Shaping a minibinder against 5-hydroxyisourate hydrolase

The site on 5-hydroxyisourate hydrolase poses a mixed chemical problem. Its strands and loops set leucines, prolines and aromatic rings beside charged and polar groups, and a helical binder must cover the former without stranding the latter.

The target sequence is: MSLSTHVLDAALGRPAAGVAVALTAPDGTVREGVTDDDGRIGDLAPGALPGGTYRLRFDTGSYFSATGQAGFYPEVVVAVTVDADRPHTHVPLLLSPFSYSTYRGS

The starting binder, an 82-residue design with no reliably predicted pose, is: HHHHHDDDDEELIEMLRNFAKGARNLVRYFIKSGSYDEELIERLIKLITELEEKLSDGDADLEELLEIYQEMQEALLEIADN

Predicted complex (target, then binder):
Amino acid sequence: MSLSTHVLDAALGRPAAGVAVALTAPDGTVREGVTDDDGRIGDLAPGALPGGTYRLRFDTGSYFSATGQAGFYPEVVVAVTVDADRPHTHVPLLLSPFSYSTYRGS
Amino acid sequence: HHHHHDDDDEELIEMLRNFAKGARNLVRYFIKSGSYDEELIERLIKLITELEEKLSDGDADLEELLEIYQEMQEALLEIADN
Repeated sequence: MSLSTHVLDAALGRPAAGVAVALTAPDGTVREGVTDDDGRIGDLAPGALPGGTYRLRFDTGSYFSATGQAGFYPEVVVAVTVDADRPHTHVPLLLSPFSYSTYRGS
Repeated sequence: HHHHHDDDDEELIEMLRNFAKGARNLVRYFIKSGSYDEELIERLIKLITELEEKLSDGDADLEELLEIYQEMQEALLEIADN
């Protein structure tokens, strides 16, 4: 397990379940997952990750539609630096209709 | 031309009220789930309480409110870090 995410819905005050996430590796390879009932994808990229720039794309527009929220973000894209020397990279997302925050986790 | 910064302030205040409500709901979720960092939860509750108090006061300046908001976001993200 080398990359994971955790999405919290700060407006409804619950984990954001059912958020589609696409991870694009530096070589263009795409892996996809959907957040579980706890708002997590525990292993979006199995195995050792080469170092470089990865992009996570969260389909927040579909999520907002499904939860009856009018949101500003049809998607959220976060570019992150993966260090090949780290055993795991965690990228959480705190999501609201008109604001989001992210943080490099452990 | 009738735009006024008080209207912008009120929209921000409403956003912060909704955020505090959502944060309280997240606290309830974390406690029910049984897997959480108690120190982080206690810090988050203190921040939520402070924000709610200042929002009901009507006195707090926006810089104070936004500082608490940022600290709450950091605490929530830290909890989401597993």

All structures and effects described here come from computation, not experiment. Each step makes substitutions in the baseline, the best binder so far, and is judged against it.

We begin in binder helix 3, where Gln73Tyr appears detrimental to predicted binding. Neither the amide nor the larger aromatic side chain yields a dependable pose, so contacts cannot explain the difference. Gln73 stays.

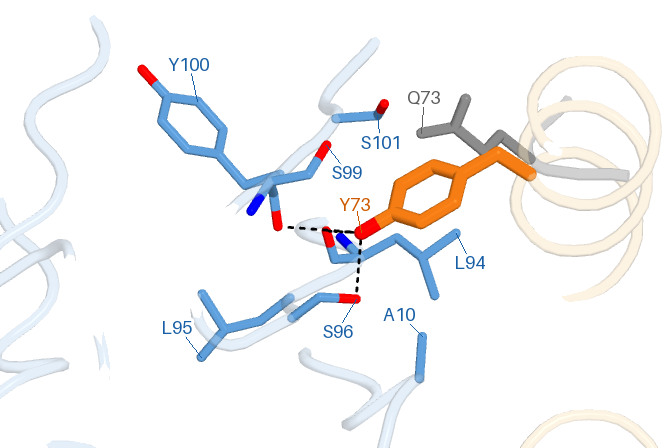
Gln73Tyr near target Leu94, Ser99 and Tyr100, with the old side chain gray, the new one orange and target residues blue. Here and below, any dashes link polar atoms that lie close in one sampled model; some don't hold up in repeat predictions, and the text doesn't count them.

The computed outcome of Met15Arg, in helix 1, is a gain in binding. The binder now settles into a defined pose, with Arg15 lying against target Phe98. Arginine's long chain and flat, charged tip suit an aromatic ring, which may explain the gain. This becomes the baseline.

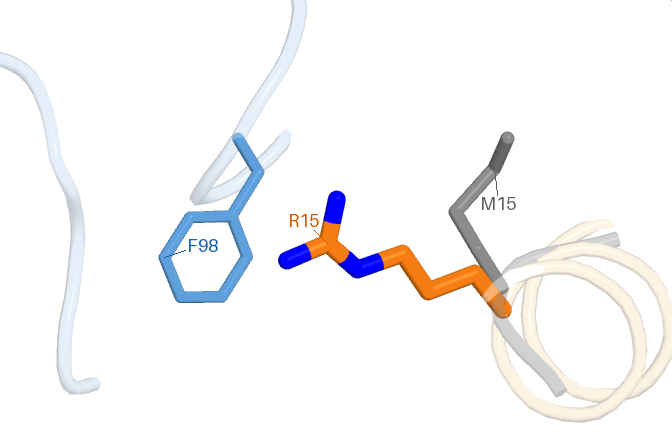
Met15Arg beside target Phe98.

According to the model, Leu77Arg likely diminishes binding sharply. In helix 3, Leu77 nestles among target Pro92, Leu94, Ser101, Thr102 and Tyr103. With arginine the pose becomes uncertain, probably because a long, charged side chain fits poorly in this largely nonpolar patch.

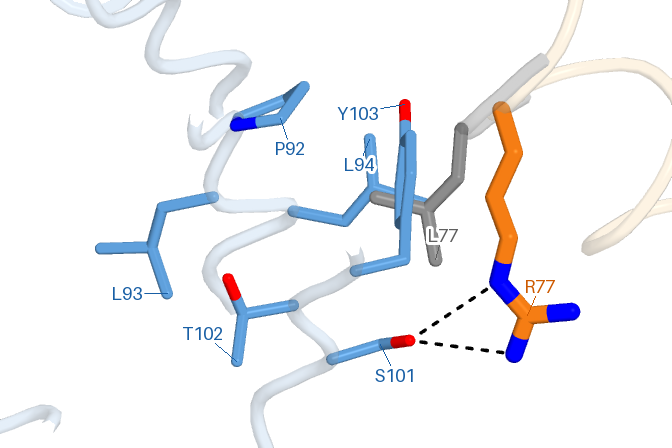
Leu77Arg among target Pro92, Leu94 and Tyr103.

For Asp81Arg, at the end of helix 3, the predicted outcome is a loss of affinity. Asp81 touches target Tyr103 and Gly105 and hydrogen-bonds to the backbone of Ser106. Arginine still touches all three and bonds to target His90 through its own backbone, but the Ser106 bond disappears, as does the contact of binder Tyr36 with target His6. Those losses may outweigh the gains, and Asp81 remains.

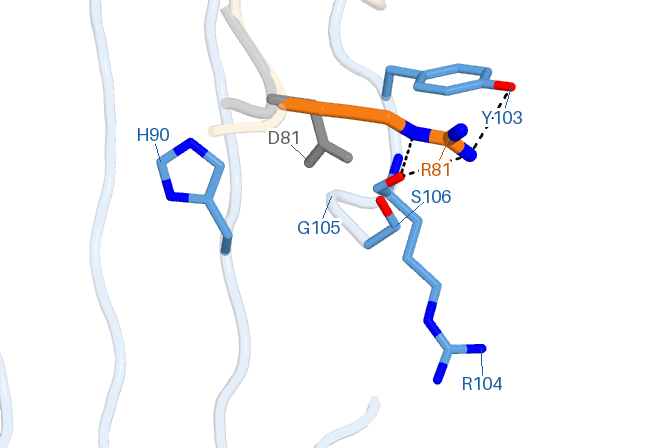
Asp81Arg with target His90, Tyr103, Gly105 and Ser106.

Leu76Asn, also in helix 3, strongly disfavors binding in the model. Leu76 rests against target Leu94, whereas the asparagine variant has no dependable pose. An amide is costly to strip of water and presumably makes a poor partner for leucine.

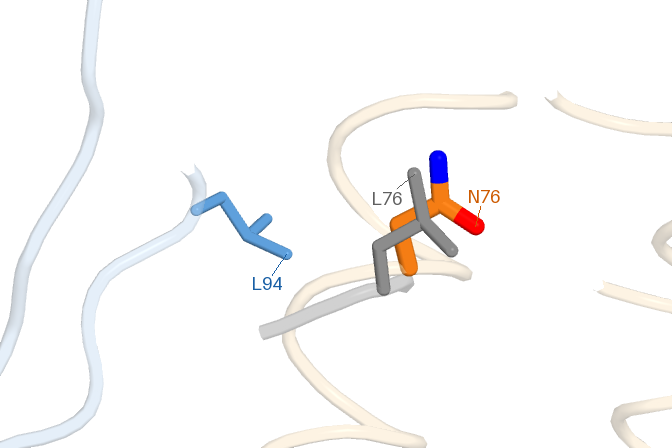
Leu76Asn beside target Leu94.

Ala23His appears highly detrimental to predicted binding. Ala23, in helix 1, only grazes target Ala10, yet histidine leaves the pose unresolved. A light contact need not mean spare room: the ring may be too large for the gap.

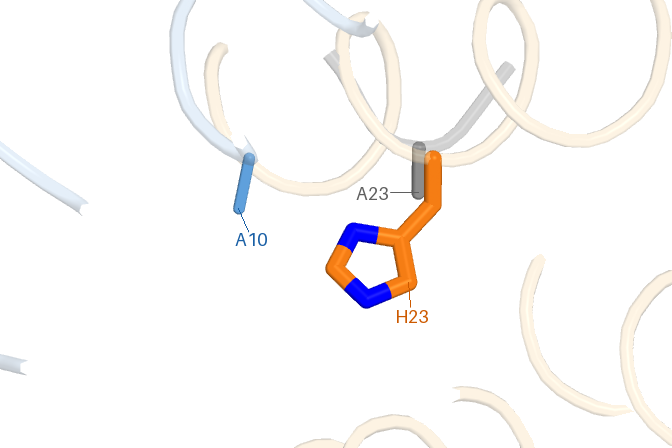
Ala23His beside target Ala10.

The computed outcome of Arg15His with Ser56Ala is a large loss of binding. Arg15 had covered target Phe98, while Ser56 in helix 2 had no lasting target contact. The variant has no reliable pose, and this step alone cannot divide the blame.

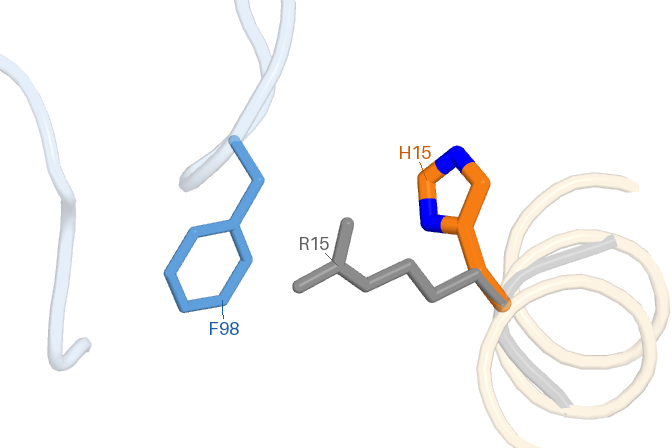
Arg15His near target Phe98, with the variant laid onto the earlier design's pose.

The model suggests that Leu77Phe with Ala80Leu diminishes binding. Phe77 keeps the same five target neighbors as leucine. Leu80 adds contact with target Pro92 but retains only the His90 member of Ala80's backbone hydrogen bonds to target His6 and His90. Binder Tyr36 also leaves target His6, and binder Gln73 leaves target Leu94. The combined bulk may be displacing helix 3, so the baseline stands.

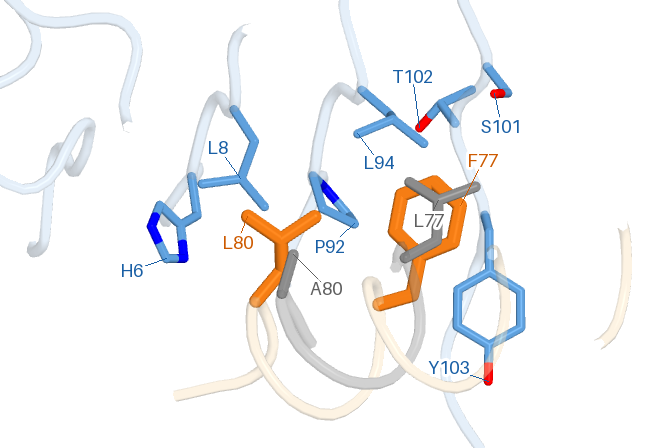
Leu77Phe and Ala80Leu with target His6, Leu8, Pro92, Leu94 and Tyr103.

For Gly22Gln with Leu26Ala, both in helix 1, the prediction is a steep loss of affinity. Gly22 brushes target Ala10, Ala11 and Gly13. Leu26 lies against target Gly13 and Arg14, sharing a backbone hydrogen bond with Gly13. The pair leaves no trustworthy pose, which could reflect crowding at position 22, lost packing at 26, or both.

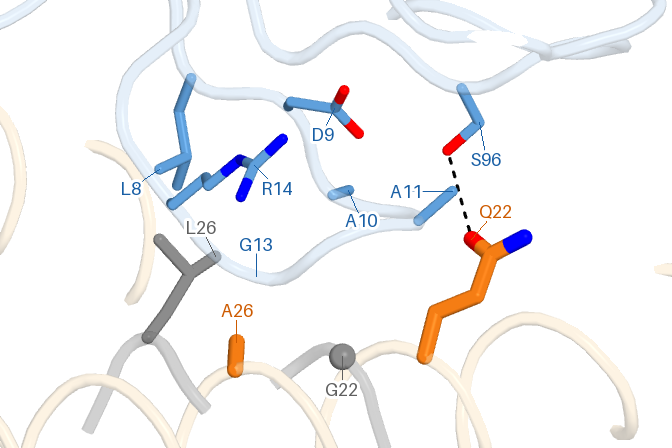
Gly22Gln and Leu26Ala near target Ala10, Ala11, Gly13 and Arg14.

Leu77Asn with Glu78Asn strongly disfavors modelled binding. Leu77 had filled its patch, Glu78 had skimmed target Tyr103, and now the pose is uncertain. Losing the nonpolar leucine is a plausible cause, although two asparagines may also weaken the helix.

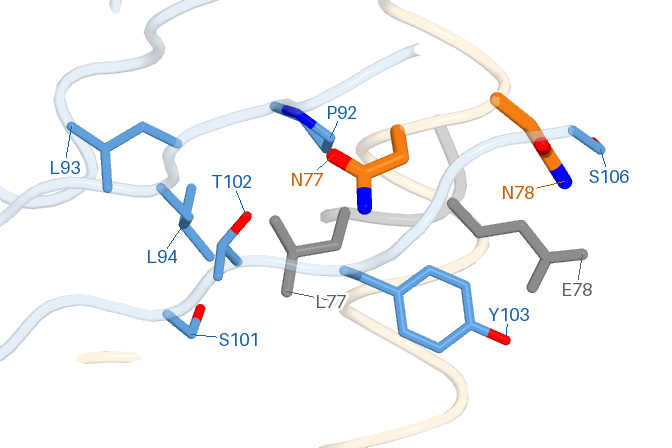
Leu77Asn and Glu78Asn near target Pro92, Leu94 and Tyr103.

Arg15His on its own appears detrimental to predicted binding. The shorter histidine gives up target Phe98 and only grazes Ser99. Binder Phe19 gains contact with target Leu94, but binder Tyr36 loses target His6. Arginine's reach seems useful here. The loss is milder than with Ser56Ala included, suggesting that the serine substitution added harm.

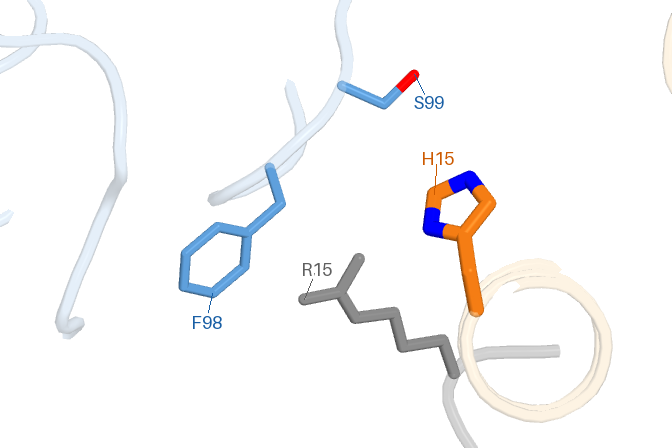
Arg15His with target Phe98 and Ser99.

The computed outcome of Glu78Met is a gain in binding. Where glutamate barely reached target Tyr103 from helix 3, methionine packs against it. A flexible, nonpolar side chain probably covers the ring better than a carboxylate that prefers water. Met78 joins the baseline.

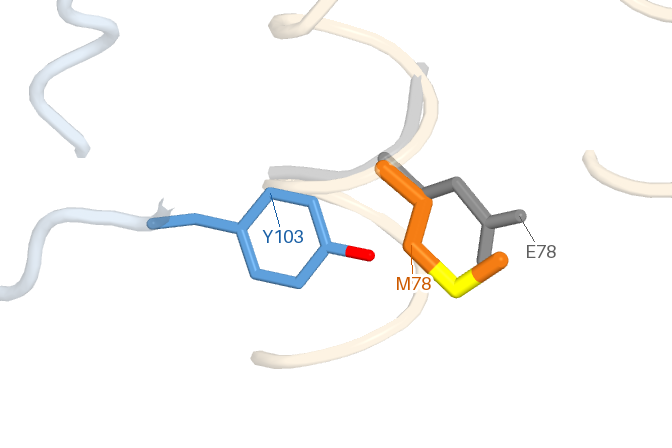
Glu78Met beside target Tyr103.

By the model's account, Tyr29Leu likely diminishes binding greatly. From helix 1, Tyr29 presses on target Pro15 and hydrogen-bonds to target Asp38. Leucine has neither the flat ring nor the hydroxyl, and no reliable pose survives. Either feature, or both, may be needed.

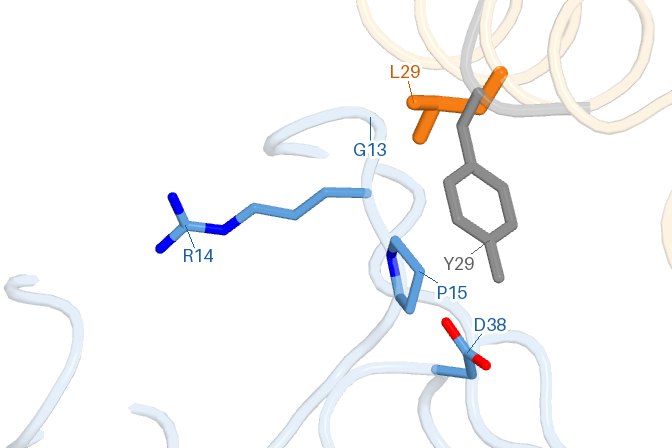
Tyr29Leu near target Pro15 and Asp38.

For Asp81Ser with Asn82Gln, the predicted outcome is a gain of affinity. In this baseline Asp81 rests on target Tyr103, while the smaller serine lightly touches His90, Pro92, Tyr103 and Gly105. Terminal residue 82 keeps its backbone hydrogen bond to target Arg40. These contacts do not clearly explain the gain or assign it to either substitution. Both are carried forward.

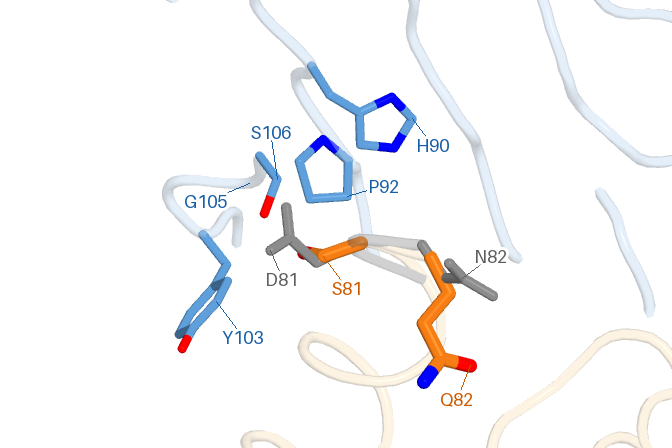
Asp81Ser and Asn82Gln near target His90, Pro92, Tyr103 and Gly105.

Ala23Ile strongly disfavors binding in the model. Isoleucine makes fuller contact with target Ala10, but three interactions vanish elsewhere: binder Asn25 with the target Leu12 backbone, binder Met78 with target Tyr103, and binder Gln82 with target Arg40. As with histidine, extra bulk here seems to disturb the whole fit, so alanine stays.

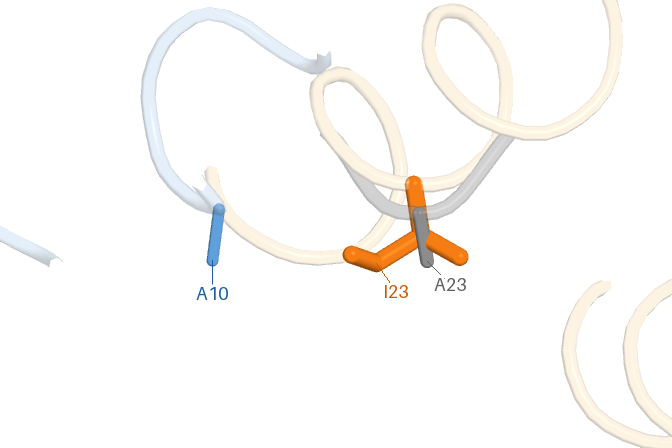
Ala23Ile beside target Ala10.

Asn18Thr with Ser33Lys appears beneficial to predicted binding. Neither original helix 1 residue held a steady contact. Now Thr18 packs against target Ala11, Lys33 forms a salt bridge with target Asp38, and binder Tyr69 gains a hydrogen bond to target Ser99. Threonine's methyl group and lysine's charge both suit their partners, though their shares cannot be separated. The pair enters the baseline.

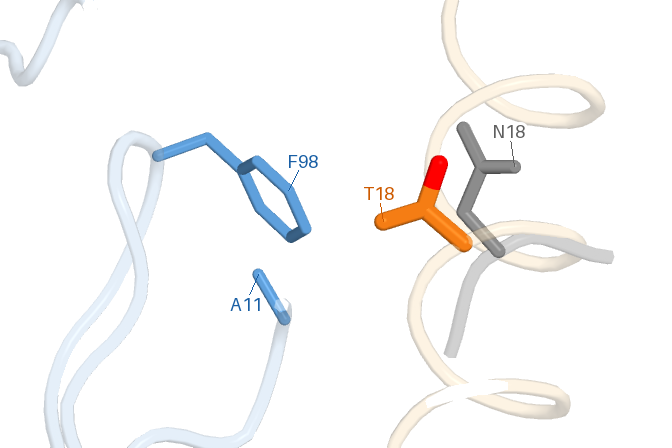
Asn18Thr near target Ala11 and Phe98.

The computed outcome of Tyr69Lys, in helix 3, is no real change in binding. Lysine loses the hydrogen bond to target Ser99 and finds no lasting replacement. That bond evidently contributes little, perhaps because water can serve equally well. The baseline keeps Tyr69.

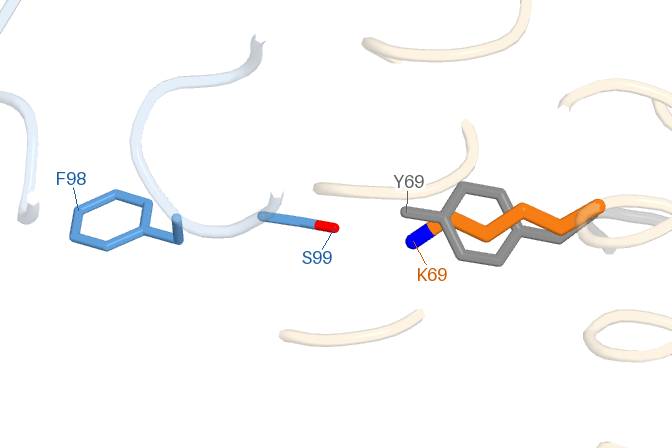
Tyr69Lys near target Phe98 and Ser99.

The model indicates that Asp59Asn with Glu71Gln likely has no effect on binding. Neither the loop position 59 nor the helix 3 position 71 engages the target steadily, before or after, which fits the indifference to removing two negative charges. The pair is not adopted.

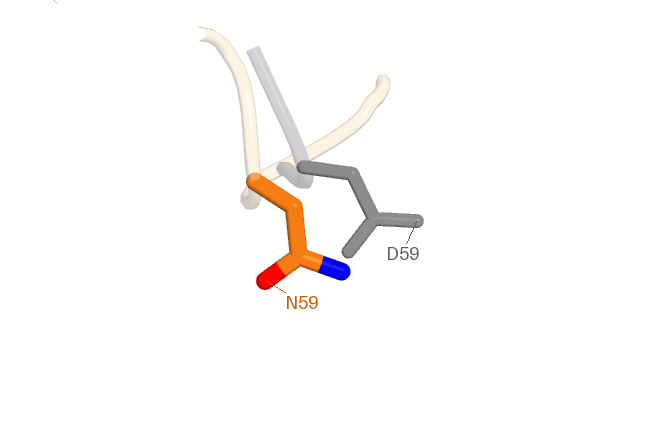
Asp59Asn, with no target residue close enough to be drawn.

For Leu77Phe alone, the prediction is a large loss of affinity. Of leucine's five target neighbors, phenylalanine keeps only Tyr103. Binder Lys33 adds packing against target Asp38, but binder Arg15, Thr18 and Phe19 lose target Phe98, Ala11 and Ala10, respectively. The ring kept its neighbors in an earlier baseline alongside Leu80, yet both variants shed contacts elsewhere, suggesting that accommodating it shifts the binder. Leu77 stays.

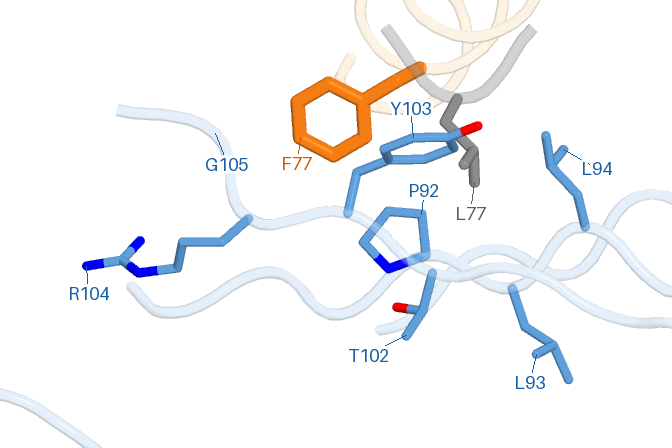
Leu77Phe near target Pro92, Leu94 and Tyr103.

The best design overall carries Met15Arg, Asn18Thr, Ser33Lys, Glu78Met, Asp81Ser and Asn82Gln. It is predicted to bind far better than the start, with a confidently modelled interface.

Its sequence is: HHHHHDDDDEELIERLRTFAKGARNLVRYFIKKGSYDEELIERLIKLITELEEKLSDGDADLEELLEIYQEMQEALLMIASQ

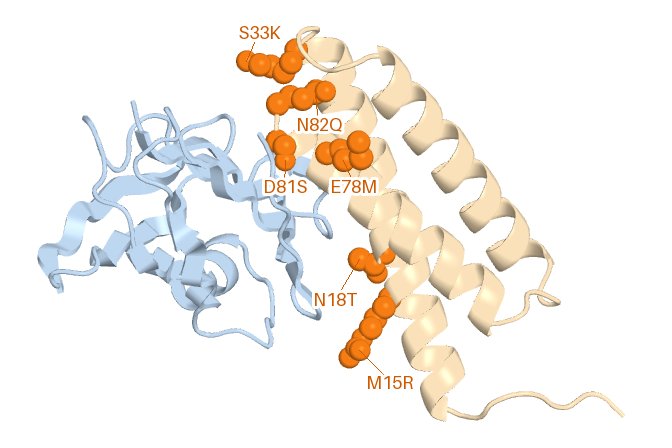
The final complex, with the target pale blue, the binder pale orange and side chains that differ from the start as orange spheres.

The predictions favor a binder that grips this target with helices 1 and 3. Helix 3 supplies the main nonpolar anchor: Leu77 among target Pro92, Leu94 and Tyr103, Leu76 against target Leu94, and Met78 on target Tyr103. Binder Gln73 also rests on Leu94, while small Ala80 lets its backbone bond to target His6 and His90. Ser81 with Gln82 is the preferred ending.

On helix 1, the predictions favor a long arginine at 15 for target Phe98 and tyrosine at 29 for target Pro15 and Asp38. They also favor Thr18 and Lys33 as a pair, facing target Ala11 and Asp38. Alanine at 23, and Gly22 together with Leu26, suit the close approach to the target's Ala10 to Arg14 stretch. Binder Phe19, Asn25, Phe30 and Tyr36 add contacts but were never varied, while positions 59, 69 and 71 tolerate the changes tried.

The models argue against polar or charged side chains at 76 and 77, aromatic rings at 73 and 77, bulk at 23, and arginine at 81. Above all, they disfavor enlarging a side chain for one local contact when the rest of the interface pays for it.